Side-chain substitutions in a minibinder against a tetracyclin repressor-like protein

The target is a tetracyclin repressor-like C-terminal domain-containing protein from a Verrucomicrobiota bacterium: MDALFSPTIPPLERFDRYFDHVRDRLAELQRECGSILGCPLLSIGSEVSTQDKVVRDTVDRIFDRKIKYFESAIQDAHAQGLIEAPDPQAKAKTLFACYHGTLAQARIQNDLELLRNFKEIAMDVLGAKPAVTALS

The starting binder has 86 residues: MTKEELKKEAERIFKGFEEYLKQLDKEIEEDKENAESLKYLRAFVRQMLLAIKEVYEEGLQTDDPEKISEVIKRLVKYAYKKMMNQ

A model of the two together, with the target as the first chain:
Amino acid sequence: MDALFSPTIPPLERFDRYFDHVRDRLAELQRECGSILGCPLLSIGSEVSTQDKVVRDTVDRIFDRKIKYFESAIQDAHAQGLIEAPDPQAKAKTLFACYHGTLAQARIQNDLELLRNFKEIAMDVLGAKPAVTALS
Amino acid sequence: MTKEELKKEAERIFKGFEEYLKQLDKEIEEDKENAESLKYLRAFVRQMLLAIKEVYEEGLQTDDPEKISEVIKRLVKYAYKKMMNQ
Repeated sequence: MDALFSPTIPPLERFDRYFDHVRDRLAELQRECGSILGCPLLSIGSEVSTQDKVVRDTVDRIFDRKIKYFESAIQDAHAQGLIEAPDPQAKAKTLFACYHGTLAQARIQNDLELLRNFKEIAMDVLGAKPAVTALS
Repeated sequence: MTKEELKKEAERIFKGFEEYLKQLDKEIEEDKENAESLKYLRAFVRQMLLAIKEVYEEGLQTDDPEKISEVIKRLVKYAYKKMMNQ
């Protein structure tokens, strides 16, 4: 996530790069395995975490770190006027939940198309504004 | 334990999973009757490897390599249980 979410990259482009990377990786794995595998930690972690607190605590930490990357990009986008997000943490948690729900659906339905459409859903969740002001 | 010791442990585990995946590829090619169920097992094993790699990468961000090693060992044990049960 560090390379994809570098602060030198425009904040909304960080999301585009991340969603593309994950989609491309899942498409590659689909060609190898015949299935959309989804998020490894969501699938394996959710099963093991109900039975093992030690695993659960570490999975929680990994997810919290991922949410902080989302939050940082949302904070930067809000500060730049690209989105309206006065509570970047709440917006990050919402986007993270929507994304992981989409990954789970893509896995269940074995349908990569759900990931192609997520960029538009993500921009709607973020409240992204058109670049009309920058063009005027 | 040190981050270097964690790295050596993790690399041995990654190599073991990768070798098992190669063996599964061979079995899938050779055993057409069971190929579909073997493909499900391969998908599970690959997902386990990817999950363990994410846990290892979290270990690079923290000062608690011993806890990360413990989590990896628990995940490997879970993987063995599922692989033995088919």

The site is largely helical. Target residues L37, P40, L41, I44, V54 and V55 offer a nonpolar surface, accompanied by charged residues such as D52, R61, R65 and K66. The binder meets it with helices 2 and 3. All structures and binding outcomes here are computed rather than measured. Each step modifies the parent, meaning the best design so far.

The first step combines binder substitutions A43->Y, E54->K and R74->L. In helix 2, A43 grazes target L37 and E54 forms a salt bridge with target K66; in helix 3, R74 pairs with target D52. Together they are predicted to disfavor binding strongly. Y43 gains a hydrogen bond to target R107, but both salt bridges vanish and K54 faces a like charge. Lost charge pairing is a likely cause, though no substitution is isolated.

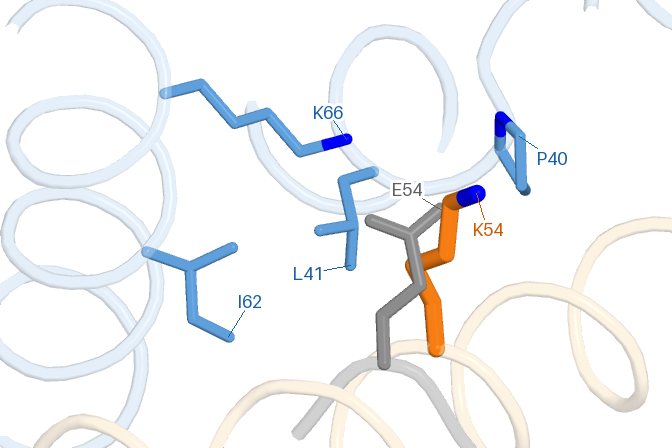
Binder E54->K beside target L41 and K66, with the old side chain gray, the new one orange and target residues blue. Dashes in these pictures mark polar contacts in a single prediction; the text goes by what most predictions agree on, which may be fewer bonds.

Next, E70->K reverses a charge in binder helix 3 that rests against target V54. Modelled engagement is reduced relative to the parent. The lysine hardly reaches V54, and binder Q47 loses hydrogen bonds to target L37 and S43, so the cost may be partly indirect.

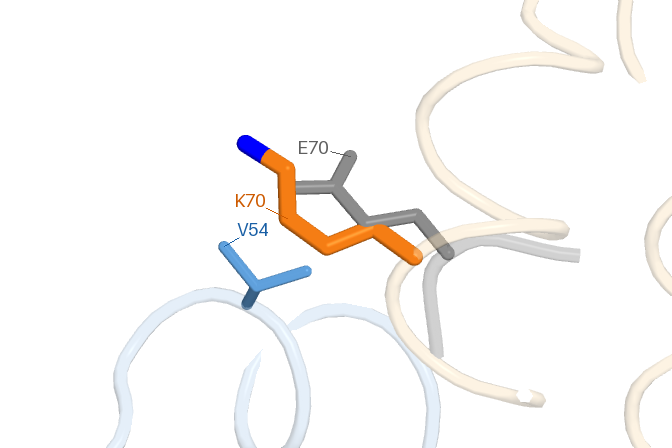
Binder E70->K beside target V54.

Binder Q61, at the end of helix 2, lies against target R65. Introduce Q61->L and the result is a decline in predicted binding. Leucine finds no lasting contact and the binder shifts, suggesting that a purely aliphatic group suits this charged spot poorly.

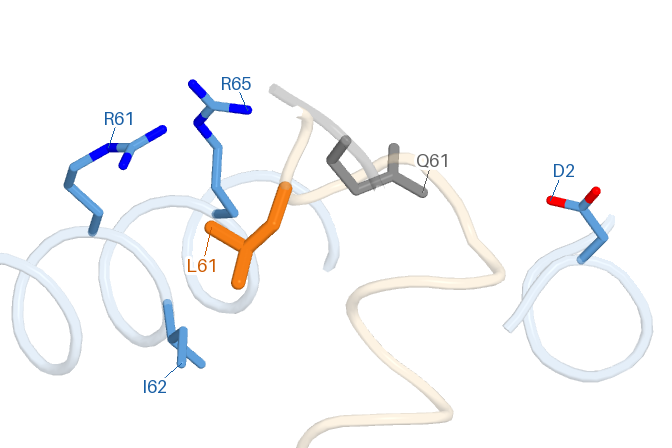
Binder Q61->L near target D2, R61, I62 and R65.

Q61->Y replaces the same neighbor of target R65 with an aromatic residue. With it, the binder ranks above the parent in predicted binding. Tyrosine keeps the R65 contact and hydrogen-bonds to target D2, probably helping because it offers both a flat packing face and a polar tip. This design becomes the parent.

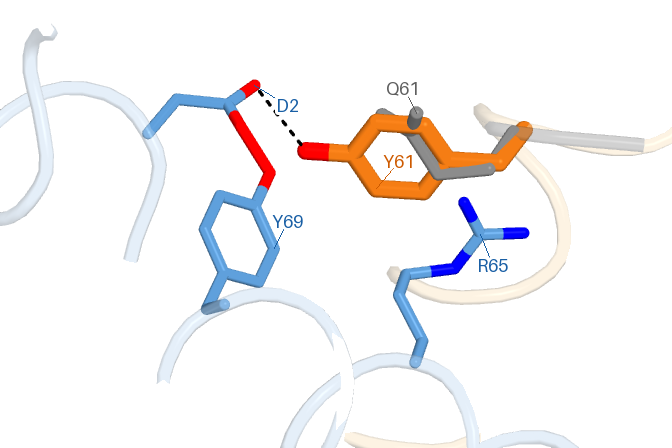
Binder Q61->Y near target D2, R65 and Y69.

A43->V, R46->Y and Q47->L come together in binder helix 2. A43 grazes target L37, R46 contacts target L29, C33 and L37, and Q47 packs against target L37, P40 and I44 while making hydrogen bonds nearby. According to the prediction, the binder is no better or worse at holding the target, so the parent stays. L47 keeps the packing without the hydrogen bonds, and Y46 bonds to target E32; gains and losses may cancel.

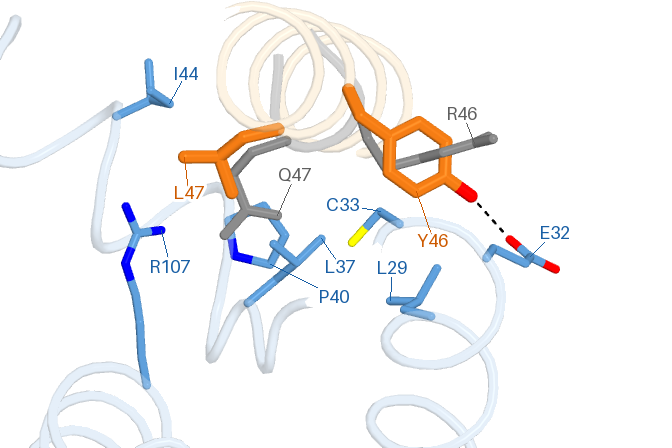
Binder Q47->L and R46->Y among target L29, E32, L37, P40 and I44.

V71->L enlarges a binder helix 3 residue seated against target V54, V55 and T58. It is predicted to disfavor binding strongly. Leucine retains the latter two contacts but loses V54, and contacts along helix 2 rearrange. The larger side chain may fit poorly between the helices.

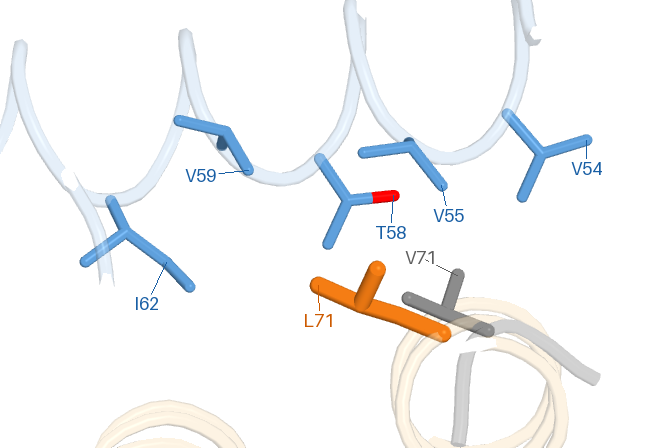
Binder V71->L against target V54, V55 and T58.

The next step joins A43->V, T62->S and V71->A. Binder A43 and the loop residue T62 lightly touch target L37 and R61, respectively, while V71 sits on target V54, V55 and T58. Computed engagement is comparable to that of the parent, which is retained. V43 meets target S35, S62 remains marginal, and A71 keeps only T58, so some packing here appears dispensable.

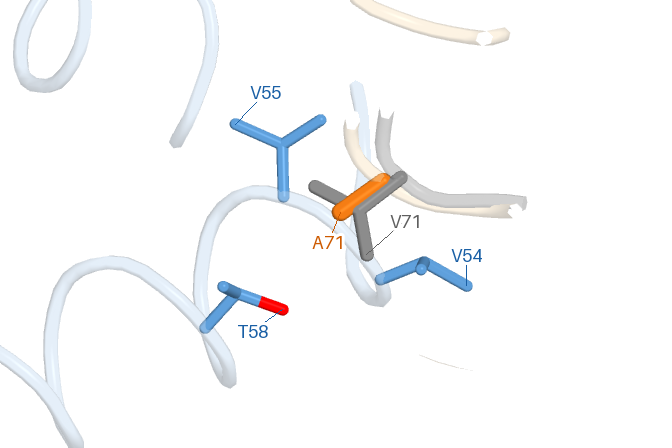
Binder V71->A against target V54, V55 and T58.

Binder K67, in helix 3, leans on target V54. Introducing K67->T brings no real shift in predicted binding and is not carried forward. Threonine only brushes target T58, suggesting that the lysine contact contributes little.

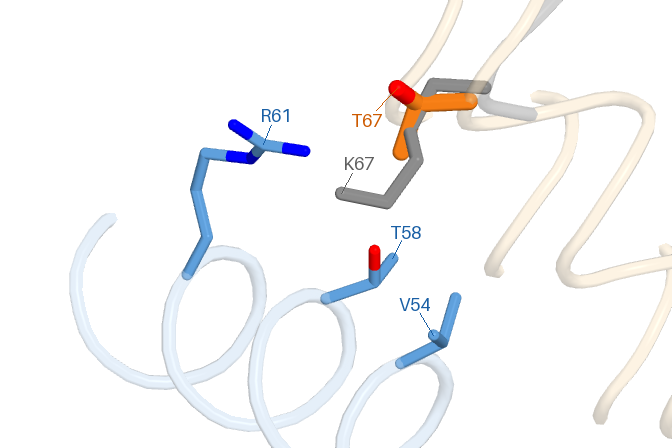
Binder K67->T near target V54, T58 and R61.

R46->Y now appears alone, replacing the binder arginine that lies across target L29, C33 and L37. The design ranks alongside the parent in predicted binding and is set aside. Tyrosine contacts target L29 and hydrogen-bonds to E32, but gives up C33 and L37, plausibly an even exchange.

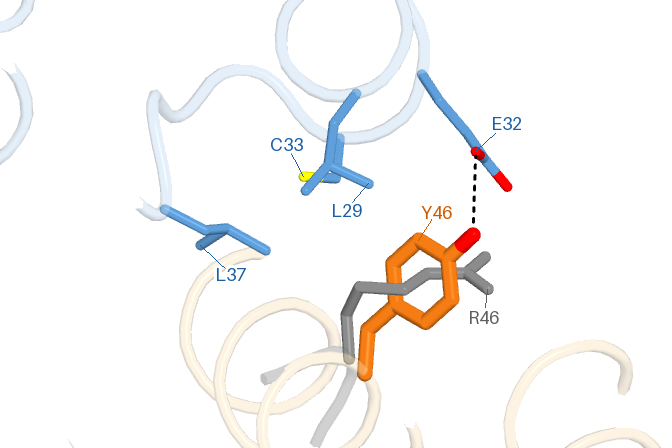
Binder R46->Y among target L29, E32, C33 and L37.

V71->A alone trims the binder side chain facing target V54, V55 and T58. The prediction has it holding the target about as well as the parent, which stays. Alanine touches only T58. Given the leucine result, this position seems to tolerate lost volume better than added volume.

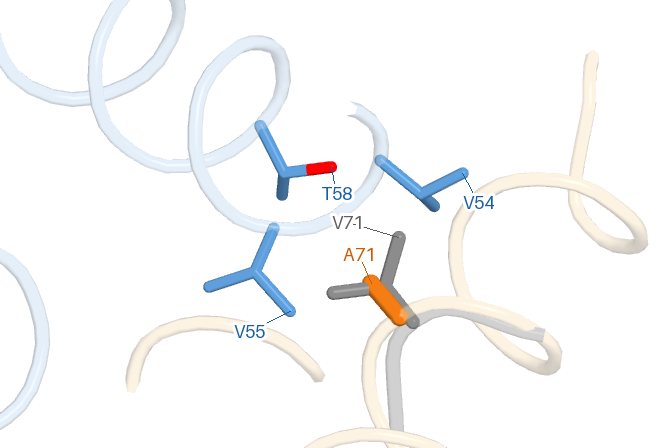
Binder V71->A beside target V54, V55 and T58.

A43->V alone enlarges the binder residue that skims target L37. Its influence on predicted binding is neutral, and the parent is unchanged. Valine makes only glancing contact with target C33, S35 and L37, probably too little to matter by itself.

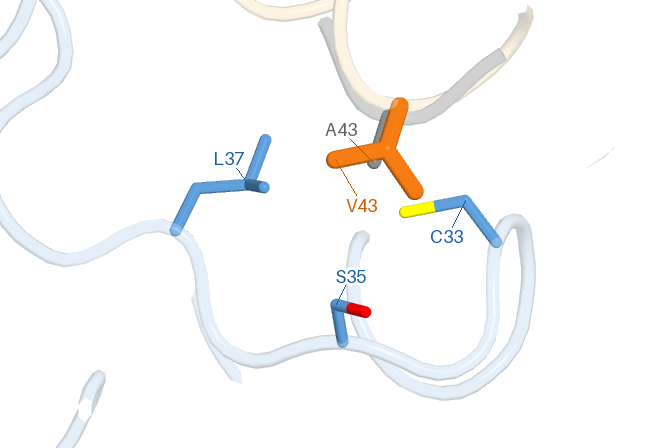
Binder A43->V near target C33, S35 and L37.

A43->V, R46->Y and V71->A are then combined, altering the binder both beside target L29, C33 and L37 and opposite target V54, V55 and T58. Modelled engagement improves, and this design becomes the parent. Y46 bonds to target E32 while keeping L29, C33 and L37; V43 stays peripheral, and A71 rests on target T58. Binder Q47 trades its bond to the target L37 backbone for one to R107. Each substitution is neutral alone, so the gain seems to belong to the combination, perhaps through better seating of the tyrosine.

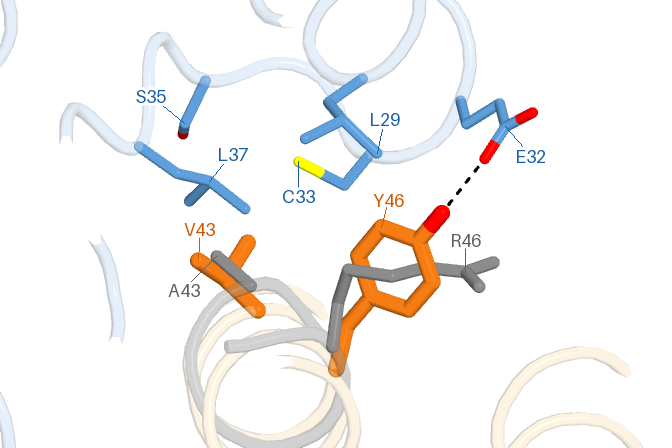
Binder R46->Y and A43->V among target L29, E32, C33, S35 and L37.

Binder M83, in helix 3, has no stable contact with the target. Introduce M83->I and predicted binding stays about level, leaving the parent in place. Isoleucine makes no stable contact either, which probably explains the indifference.

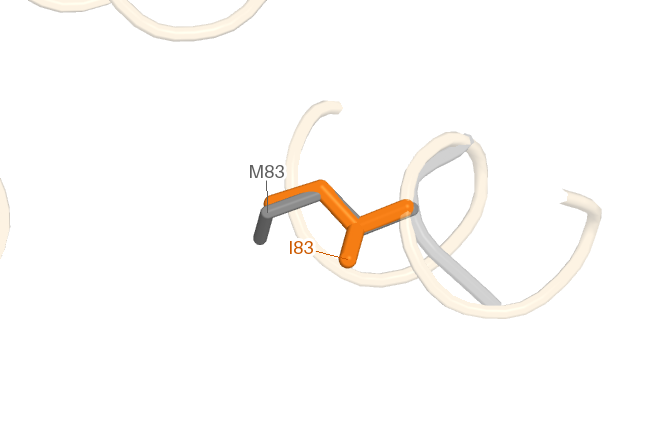
Binder M83->I, with no target residue close enough to show.

Q47->S, V55->S and K67->A shorten three binder side chains. Q47 contacts target I44 and bonds to R107, binder V55 skims target L41, T58 and I62, and K67 skims target V54 and T58. The design ranks far below the parent in predicted binding. All three new residues make only faint contact, the binder shifts, and Y46 loses its bond to target E32. Since leucine was tolerated at 47 in an earlier combination, lost bulk there is a plausible cause, although the other substitutions may contribute.

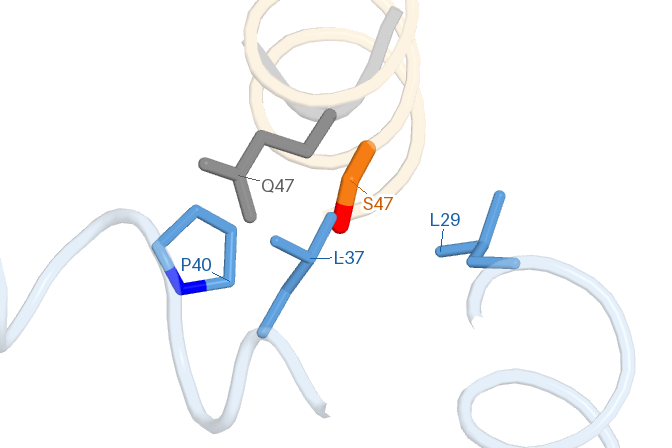
Binder Q47->S near target L29, L37 and P40, with the old binder laid onto the new pose.

K67->A, R74->T and L75->F all lie in binder helix 3. K67 is marginal, R74 pairs with target D52, and L75 touches target V55. According to the prediction, they make the binder worse at holding the target. F75 reaches further, adding target L41, I44, G45 and V48, but T74 cannot form the salt bridge. That loss, or crowding by the ring, may outweigh the added packing.

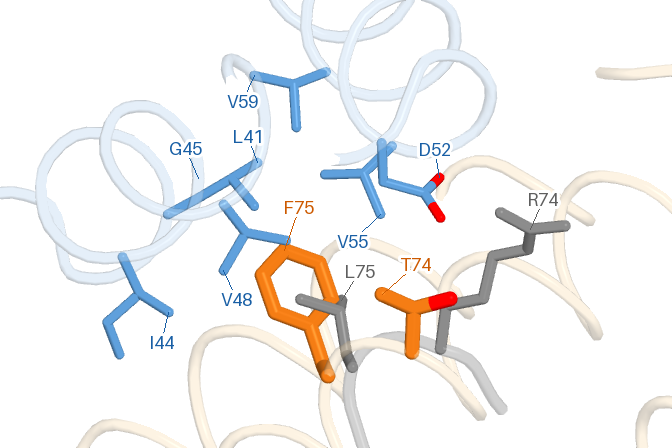
Binder L75->F and R74->T among target L41, I44, V48, D52 and V55.

F44->L, K67->E and E70->Y alter both contacting helices of the binder. F44 grazes target I44, K67 grazes target V54 and T58, and E70 rests on V54. The set is predicted to disfavor binding. L44 has no lasting contact, E67 gains a salt bridge with target R61, and Y70 still meets V54. These contacts do not clearly explain the decline.

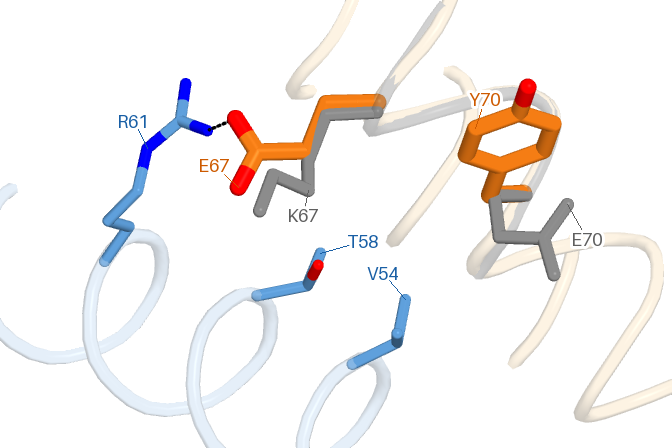
Binder K67->E and E70->Y near target V54, T58 and R61.

The best design overall carries A43->V, R46->Y, Q61->Y and V71->A. It is predicted to bind better than the start, and its interface is modelled with confidence.

Its sequence is: MTKEELKKEAERIFKGFEEYLKQLDKEIEEDKENAESLKYLRVFVYQMLLAIKEVYEEGLYTDDPEKISEAIKRLVKYAYKKMMNQ

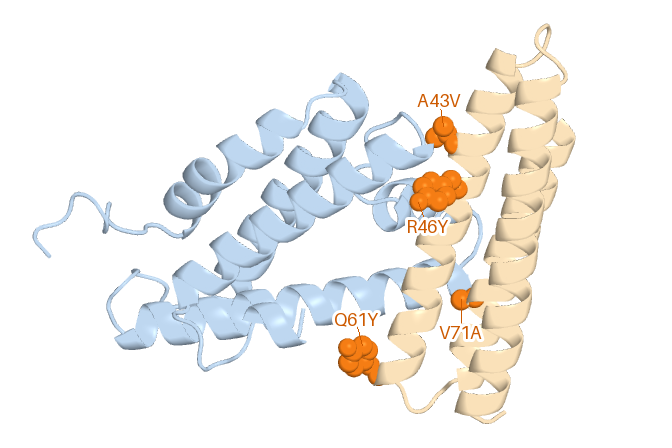
The final complex, with the target pale blue, the binder pale orange and side chains that differ from the start as orange spheres.

The predictions favor a binder that covers the target's nonpolar surface and matches the charges around it. Binder Q47, M48, L50 and A51 cover target L29, P40, L41 and I44, while binder L75 and Y78 meet target V55 and V48. Acidic residues at binder 54 and 58 pair with target K66 and R65, and arginine at 74 pairs with target D52. Tyrosine is favored at binder 61, and also at 46 when accompanied by valine at 43 and alanine at 71.

The predictions favor keeping binder position 71 small and avoiding leucine at 61 and lysine at 70. Less certainly, because the evidence comes from combined substitutions, they also argue against shortening binder residue 47 or giving up the salt bridges at 54 and 74.